The target is the lipoyl-binding domain of the glycine cleavage system H protein from Synechocystis sp.: TATIGLSAFAVDELGDIVFVELPEEGDKVEFEQSMGAVESVKAASDLYSPVTGTVIEKNSALEDQPELLNQDPYGEEGWLIKVR

The starting binder is an antibody Fv: VH: QVQLVESGGGVVRPGRSLRLSCAASGFTFSNYDMNWVRQAPGKGLEWVAYIDAPGHNTYYRDSVKGRFTISRDDSKNTLYLQMNSLRTEDTAVYYCAREMLVEIGEFVINAAMDVWGLGTTVTVSS VL: DIVMTQSPLSLSVTPGEPASISCRSSQSLVINPGDSMLDWYLQKPGHSPQLLIYLGSKRASGVPDRFSGSGSGTEYTLKISRVEAEDVGVYYCMQGDDFPYTFGQGTKLEIK

Backbone model:
Amino acid sequence: TATIGLSAFAVDELGDIVFVELPEEGDKVEFEQSMGAVESVKAASDLYSPVTGTVIEKNSALEDQPELLNQDPYGEEGWLIKVR
Amino acid sequence: QVQLVESGGGVVRPGRSLRLSCAASGFTFSNYDMNWVRQAPGKGLEWVAYIDAPGHNTYYRDSVKGRFTISRDDSKNTLYLQMNSLRTEDTAVYYCAREMLVEIGEFVINAAMDVWGLGTTVTVSS
Amino acid sequence: DIVMTQSPLSLSVTPGEPASISCRSSQSLVINPGDSMLDWYLQKPGHSPQLLIYLGSKRASGVPDRFSGSGSGTEYTLKISRVEAEDVGVYYCMQGDDFPYTFGQGTKLEIK
């Protein structure tokens, strides 16, 4: 089981994040295939999975408060998904 | 300086309880998944329990389920292991260990235990 | 539970000579092409374990380059190209792919 978040560098490059689309619990993600998207005031980018597996949990708080990614990109509030 | 320090070990009779603490310093504790790993005298390493960074998901080895509870208090930078109904086979040195964060592309994932404490000894004896 | 099997369980090596320890898992530990949830730890006498290799092949910070990890799928190898006196201790592989996390039995390395 792995918890996946964005790196601090990736968050810094995006700037203020305004939208996050995450895969649903139970979805399969595959290495280097799109699993969602992130949008900032400057840009939109697809999220390409770093691993292959099944999503067991998503951080649904990010759908309501995408700015948590800017504040805490991996940790208590800013993690993206957990994958088996 | 990144550091983990365990405390709370001791000698107790079977059926009693102990609470272990692991004080973290030198890093942002709330970002890291944490583990307890034990080692019985003269034996190998045995994983005991895991808690994720948010504190929402916990996992235990079968032999301690229902008796041990892992928890964390991020405001105190402290990991805990509550050990109830102790048995002689729980006798071991208990280590806390941090899972490291590894960059893969634009992401970070947890992997491997990169920081370990010095251990605290629990002896369960009649 | 994923069973981790190490061999040999004991190894006596002349200083300066290479050493090799293998670890087999009961199921694949691969998470992507190039990374497996397989770690190697060293526990020196009287000390806490320390991480040597993570994700199958990556050296942890401060670990000398004489240590290398390789393998994929269910078979993994830790190699020490030139054993030194400070390498004495017990080596463990561990899988972090699925709970419960499990260690191999350990391989005790001694200097001849």

The site includes the target's N-terminal stretch T1–S7, loop residues F31, P50–T52 and Y74–E76, and the charged strand residues E57 and K82. Numbering runs sequentially along each chain rather than by an antibody scheme. All structures and binding effects here come from computed models of the complex, not from measurements. Each mutant is built on and compared with the reference, the best design so far.

Problem 1. Heavy-chain N31 rests on target G75, and heavy-chain F107 sits among target I4, L6, M35, L47, Y48, P50 and L80. Light-chain N32 touches target F31 and hydrogen-bonds to the P50 backbone. What follows from combining heavy-chain N31P and F107L with light-chain N32W?

Solution. Predicted binding is greatly reduced, and no reliable complex emerges. The three edits cannot be judged separately here.

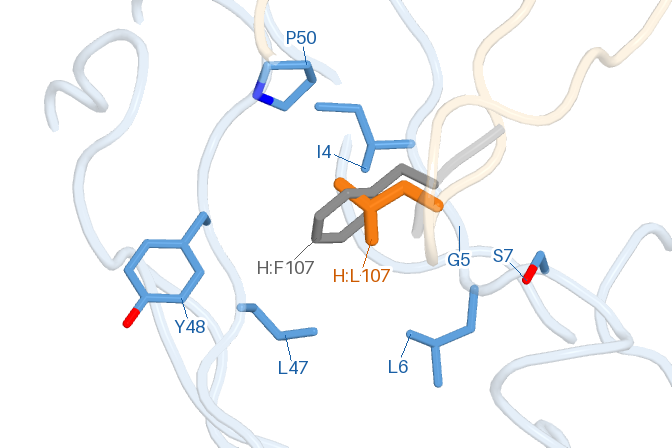
Heavy-chain F107L is shown near target I4, L6, L47 and P50, with the old side chain gray, the new one orange and target residues blue. In every panel, a dashed line is a polar contact in that particular model; the discussion ignores those that don't recur across predictions.

Problem 2. Heavy-chain S30 shares a backbone hydrogen bond with target E76, heavy-chain N31 meets target G75, and light-chain F99 touches target T1. How do heavy-chain S30K and N31H fare with light-chain F99V?

Solution. Predicted binding is essentially unchanged. The histidine hydrogen-bonds to target D72 and other bonds appear, perhaps offsetting the lost E76 bond and T1 packing.

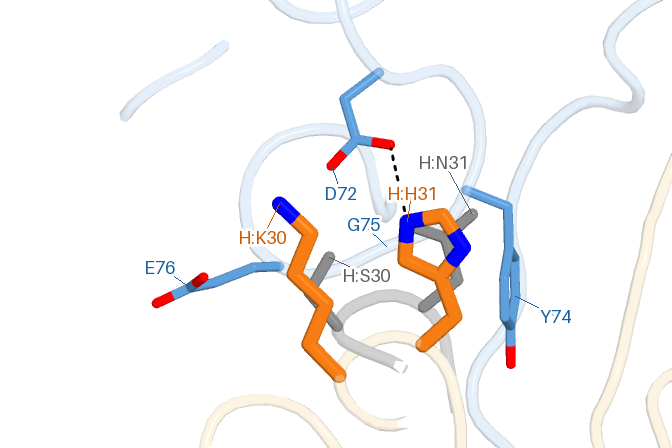
Heavy-chain N31H and S30K appear beside target D72, G75 and E76.

Problem 3. Light-chain D98, in CDR-L3, forms a salt bridge with target R84. What does D98K do?

Solution. The modelled interaction gets weaker. Lysine only grazes target T1 and R84, and losing the charge pair is the likely cost.

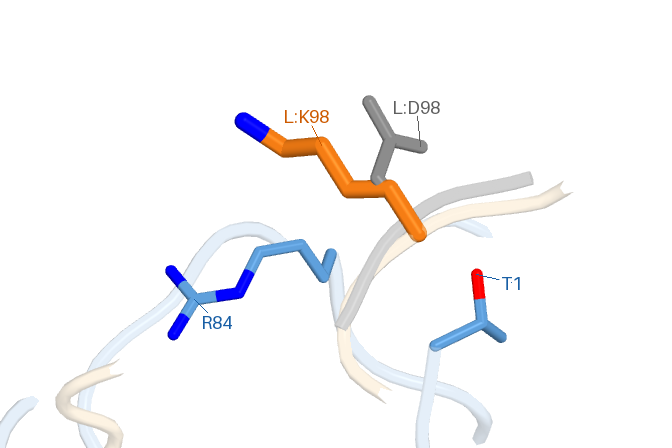
Light-chain D98K is drawn with target T1 and R84.

Problem 4. Heavy-chain E106, in CDR-H3, hydrogen-bonds through its backbone to target S7. What is expected of E106F?

Solution. The calculation has no clear preference. The backbone bonds persist, and the ring adds packing against target L6, A10, L14 and L47. The main chain seems to matter most here.

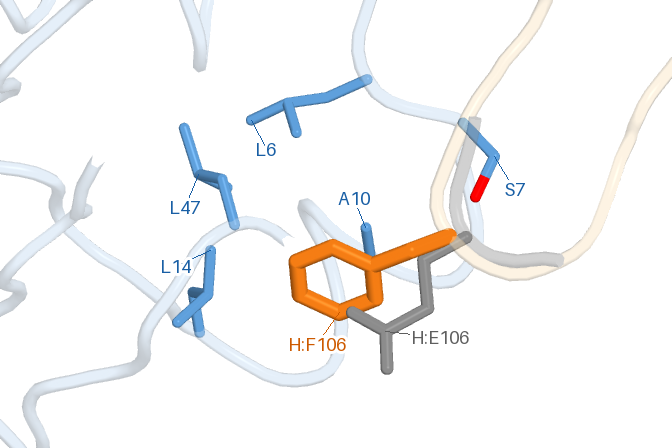
Heavy-chain E106F appears with target L6, S7, A10, L14 and L47.

Problem 5. Light-chain N32, in CDR-L1, contacts target F31 and the P50 backbone. How does N32T compare?

Solution. This mutant is predicted to bind much more weakly. Threonine lies against target F31 and V51 but lacks the hydrogen bond to P50, suggesting that packing cannot replace it.

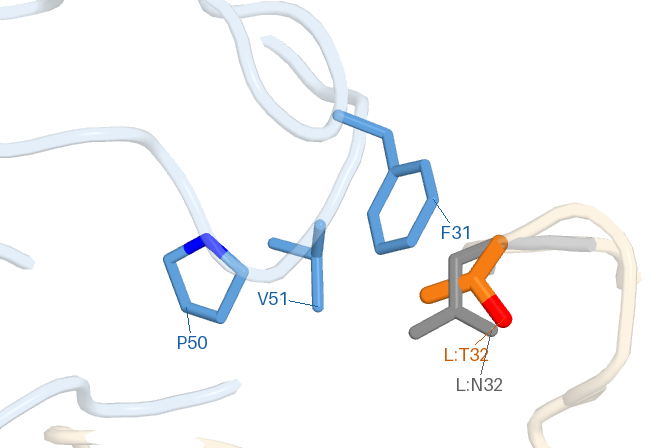
Light-chain N32T is shown beside target F31, P50 and V51.

Problem 6. Heavy-chain N110, in CDR-H3, hydrogen-bonds to the backbone of target T3. What happens with N110R?

Solution. Predicted binding is reduced. Arginine touches target T3 but bonds to the Y74 backbone instead, so the short amide probably fits the T3 strand better.

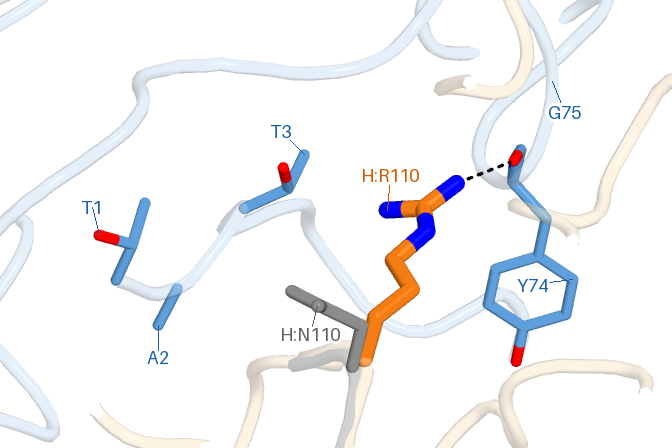
Heavy-chain N110R is drawn near target T3 and Y74.

Problem 7. Heavy-chain I104, in CDR-H3, leans on target P50. What is the effect of I104K?

Solution. The calculation disfavors it. Lysine finds no lasting contact, plausibly because a flexible, charged side chain suits the nonpolar proline ring poorly.

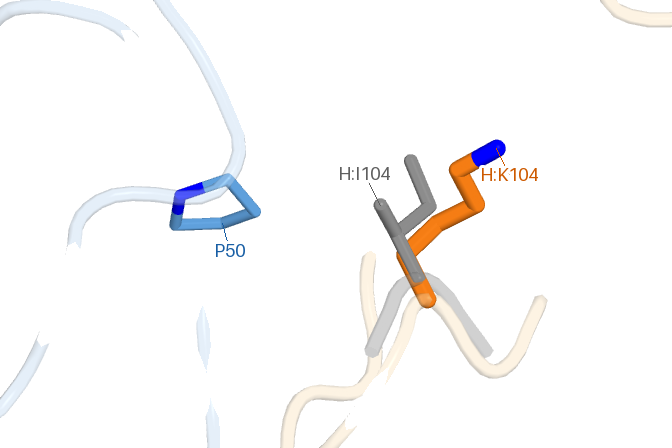
Heavy-chain I104K appears with target P50.

Problem 8. Heavy-chain F107 occupies the hydrophobic patch around target I4, heavy-chain N110 bonds to target T3, and light-chain D35 has no stable contact. What do heavy-chain F107Y and N110D do alongside light-chain D35I?

Solution. The modelled interaction gets far weaker, and the antibody cannot be placed with confidence. A buried hydroxyl or the loss of the amide donor could be responsible, but no edit is isolated.

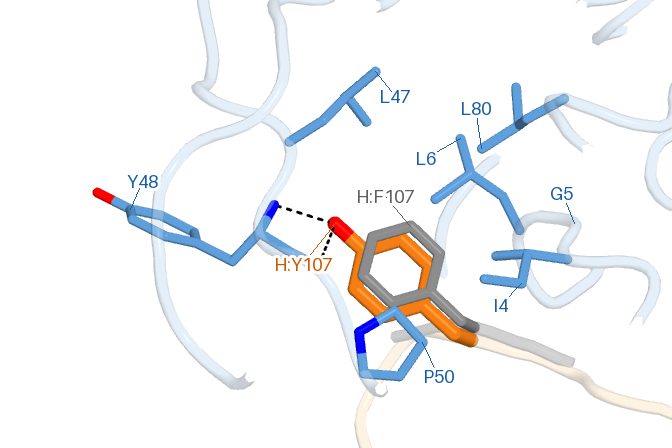
Heavy-chain F107Y is shown among target I4, L6, L47, Y48, P50 and L80.

Problem 9. Light-chain N32 lies against the aromatic target F31 while bonding to P50. How does N32F fare?

Solution. It is strongly disfavored by the calculation, which yields no trustworthy pose. Threonine, phenylalanine and, in combination, tryptophan all accompany large losses here, pointing to a need for asparagine's particular hydrogen-bond geometry.

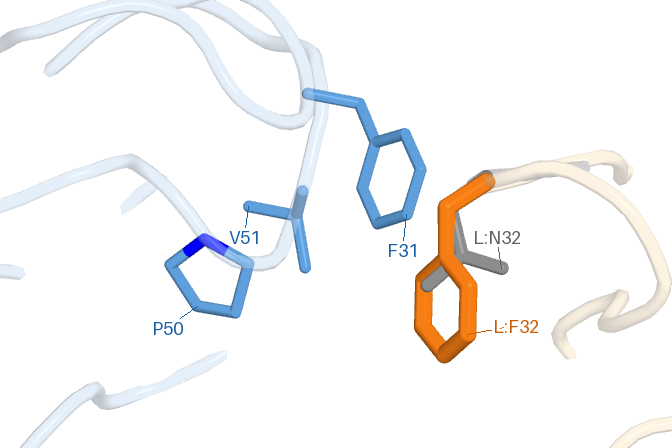
Light-chain N32F is drawn with target F31, P50 and V51.

Problem 10. Light-chain D97, in CDR-L3, pairs backbone to backbone with target T1. What does D97L change?

Solution. The mutant is predicted to bind more weakly. The hydrogen bond survives, so the contacts do not explain the loss.

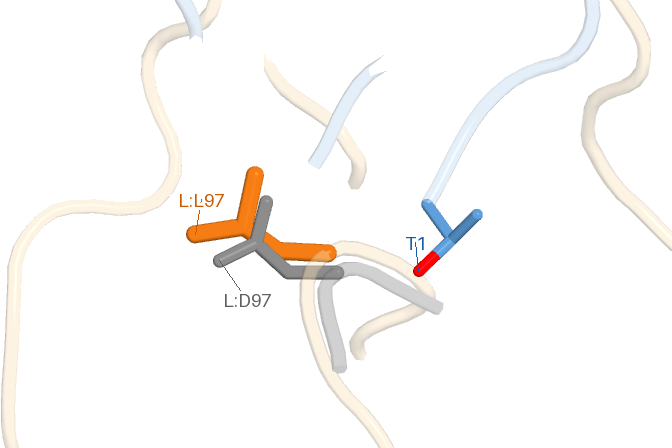
Light-chain D97L appears beside target T1.

Problem 11. Heavy-chain D33, in CDR-H1, only brushes target T3 and Y74. What follows from D33F?

Solution. Predicted binding is sharply reduced. There is no dependable structure to inspect, though a bulky ring may simply not fit here.

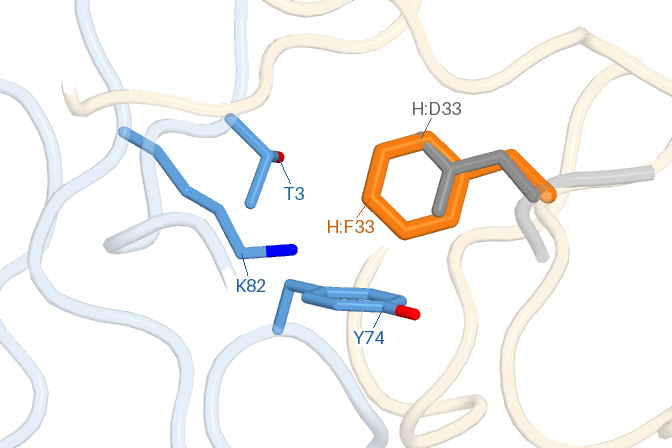
Heavy-chain D33F is shown with target T3, Y74 and K82.

Problem 12. Light-chain G34, in CDR-L1, makes no consistent target contact. What follows from G34Y?

Solution. Predicted binding is improved, and this mutant becomes the reference. Tyrosine settles against target F31, probably adding useful aromatic packing. Heavy-chain F107 and V108 also gain contact with target G5, while heavy-chain N31 loses its packing against target G75.

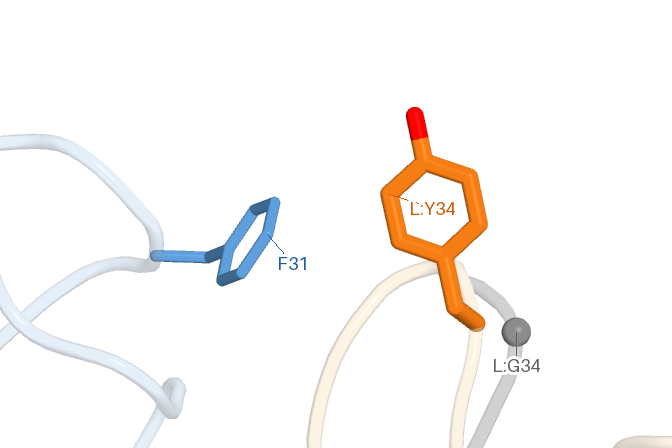
Light-chain G34Y is shown with target F31.

Problem 13. Heavy-chain N31, in CDR-H1, now only skims target D72, Y74 and G75. How does N31S compare?

Solution. The modelled interaction stays about the same, so the edit is not kept. Serine is just as peripheral, which may explain the indifference.

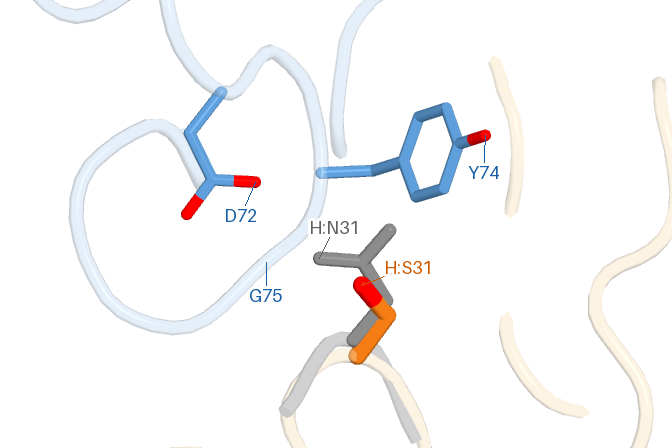
Heavy-chain N31S appears near target D72, Y74 and G75.

Problem 14. In CDR-H2, heavy-chain P54 touches target E76 and W79, heavy-chain G55 has no regular partner, and heavy-chain N57 hydrogen-bonds to target E57. What do P54R, G55T and N57D do together?

Solution. The mutant is predicted to bind more tightly and becomes the reference. Arginine stretches across target T3, Y74–E76 and W79, bonding to the Y74 backbone. Threonine packs against target E57, W79 and K82 and hydrogen-bonds to K82. Aspartate forms a salt bridge with that lysine, despite sitting near the like-charged target E57. Nearby, heavy-chain D52 and H56 gain hydrogen bonds to target T3 and E76, respectively. This broader network probably explains the gain, though no single edit can be credited.

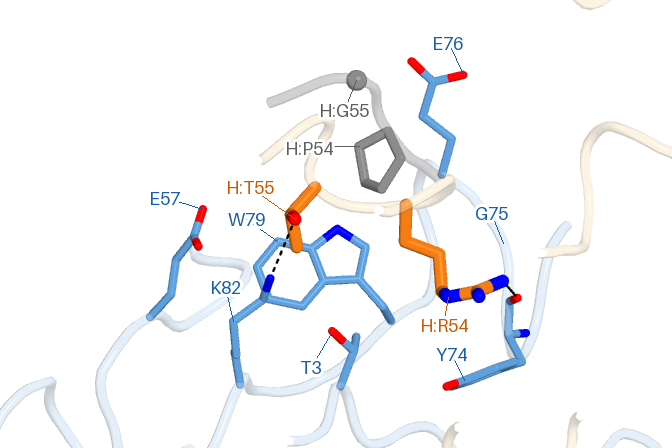
Heavy-chain P54R and G55T are drawn with target E57, Y74, E76, W79 and K82.

Problem 15. Light-chain S36, in CDR-L1, has no persistent target contact. What is the effect of S36A?

Solution. Predicted binding is effectively unchanged, and the reference stands. Alanine also stays clear of the target, so the hydroxyl appears dispensable.

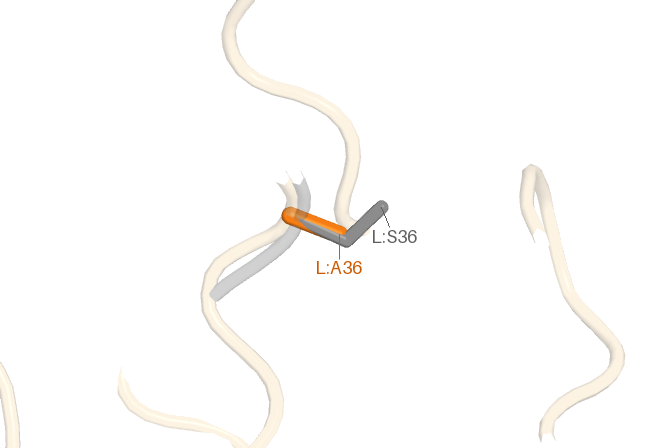
Light-chain S36A is shown with no target residue close enough to draw.

Problem 16. Heavy-chain L101, in CDR-H3, rests against target Y74. What happens with L101V?

Solution. The modelled interaction gets stronger, and the edit is kept. Valine still meets target Y74, and heavy-chain V108 regains target G5, while heavy-chain R54 and N110 lose packing against target T3 and A2, respectively. The smaller side chain may let the loop settle, but the contacts give no clear explanation.

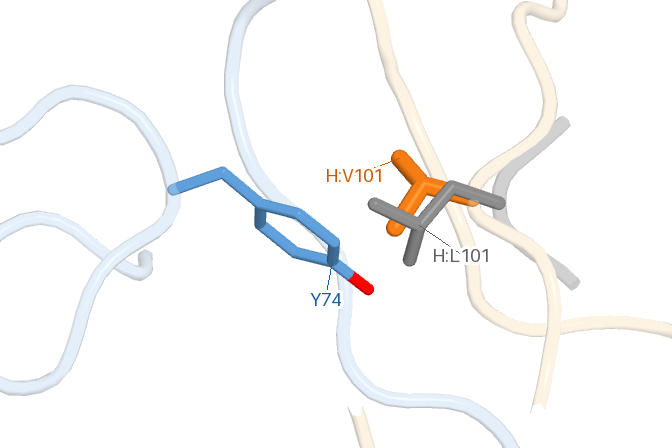
Heavy-chain L101V appears beside target Y74.

The best design carries heavy-chain P54R, G55T, N57D and L101V with light-chain G34Y. Its interface is modelled with confidence, and it is predicted to bind far more tightly than the starting antibody.

Its sequence is: VH: QVQLVESGGGVVRPGRSLRLSCAASGFTFSNYDMNWVRQAPGKGLEWVAYIDARTHDTYYRDSVKGRFTISRDDSKNTLYLQMNSLRTEDTAVYYCAREMVVEIGEFVINAAMDVWGLGTTVTVSS VL: DIVMTQSPLSLSVTPGEPASISCRSSQSLVINPYDSMLDWYLQKPGHSPQLLIYLGSKRASGVPDRFSGSGSGTEYTLKISRVEAEDVGVYYCMQGDDFPYTFGQGTKLEIK

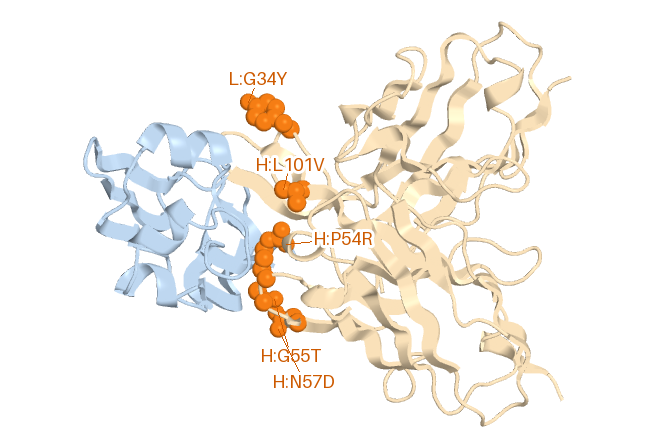
The whole final complex shows the target in pale blue, the binder in pale orange and the side chains that differ from the start as orange spheres.

Against this target, the predictions favor a heavy-chain CDR-H3 whose backbone pairs with target G5 and S7. Heavy-chain F107 fills the hydrophobic patch, and heavy-chain N110 offers a short amide to target T3. Nonpolar heavy-chain I104 and V101 cover target P50 and Y74. In CDR-H2, the favored combination is heavy-chain R54, T55 and D57, which reaches the target's Y74–E76 loop and joins heavy-chain D52 in giving target K82 polar and acidic partners. The light chain does best with N32 bonding to target P50, an aromatic residue at position 34 against target F31, and aspartates at positions 97 and 98.

The calculations argue against replacing light-chain N32 or heavy-chain N110, placing lysine at heavy-chain 104 or light-chain 98, and putting a bulky ring at heavy-chain 33. Extra packing alone, as at heavy-chain 106, does not guarantee tighter predicted binding.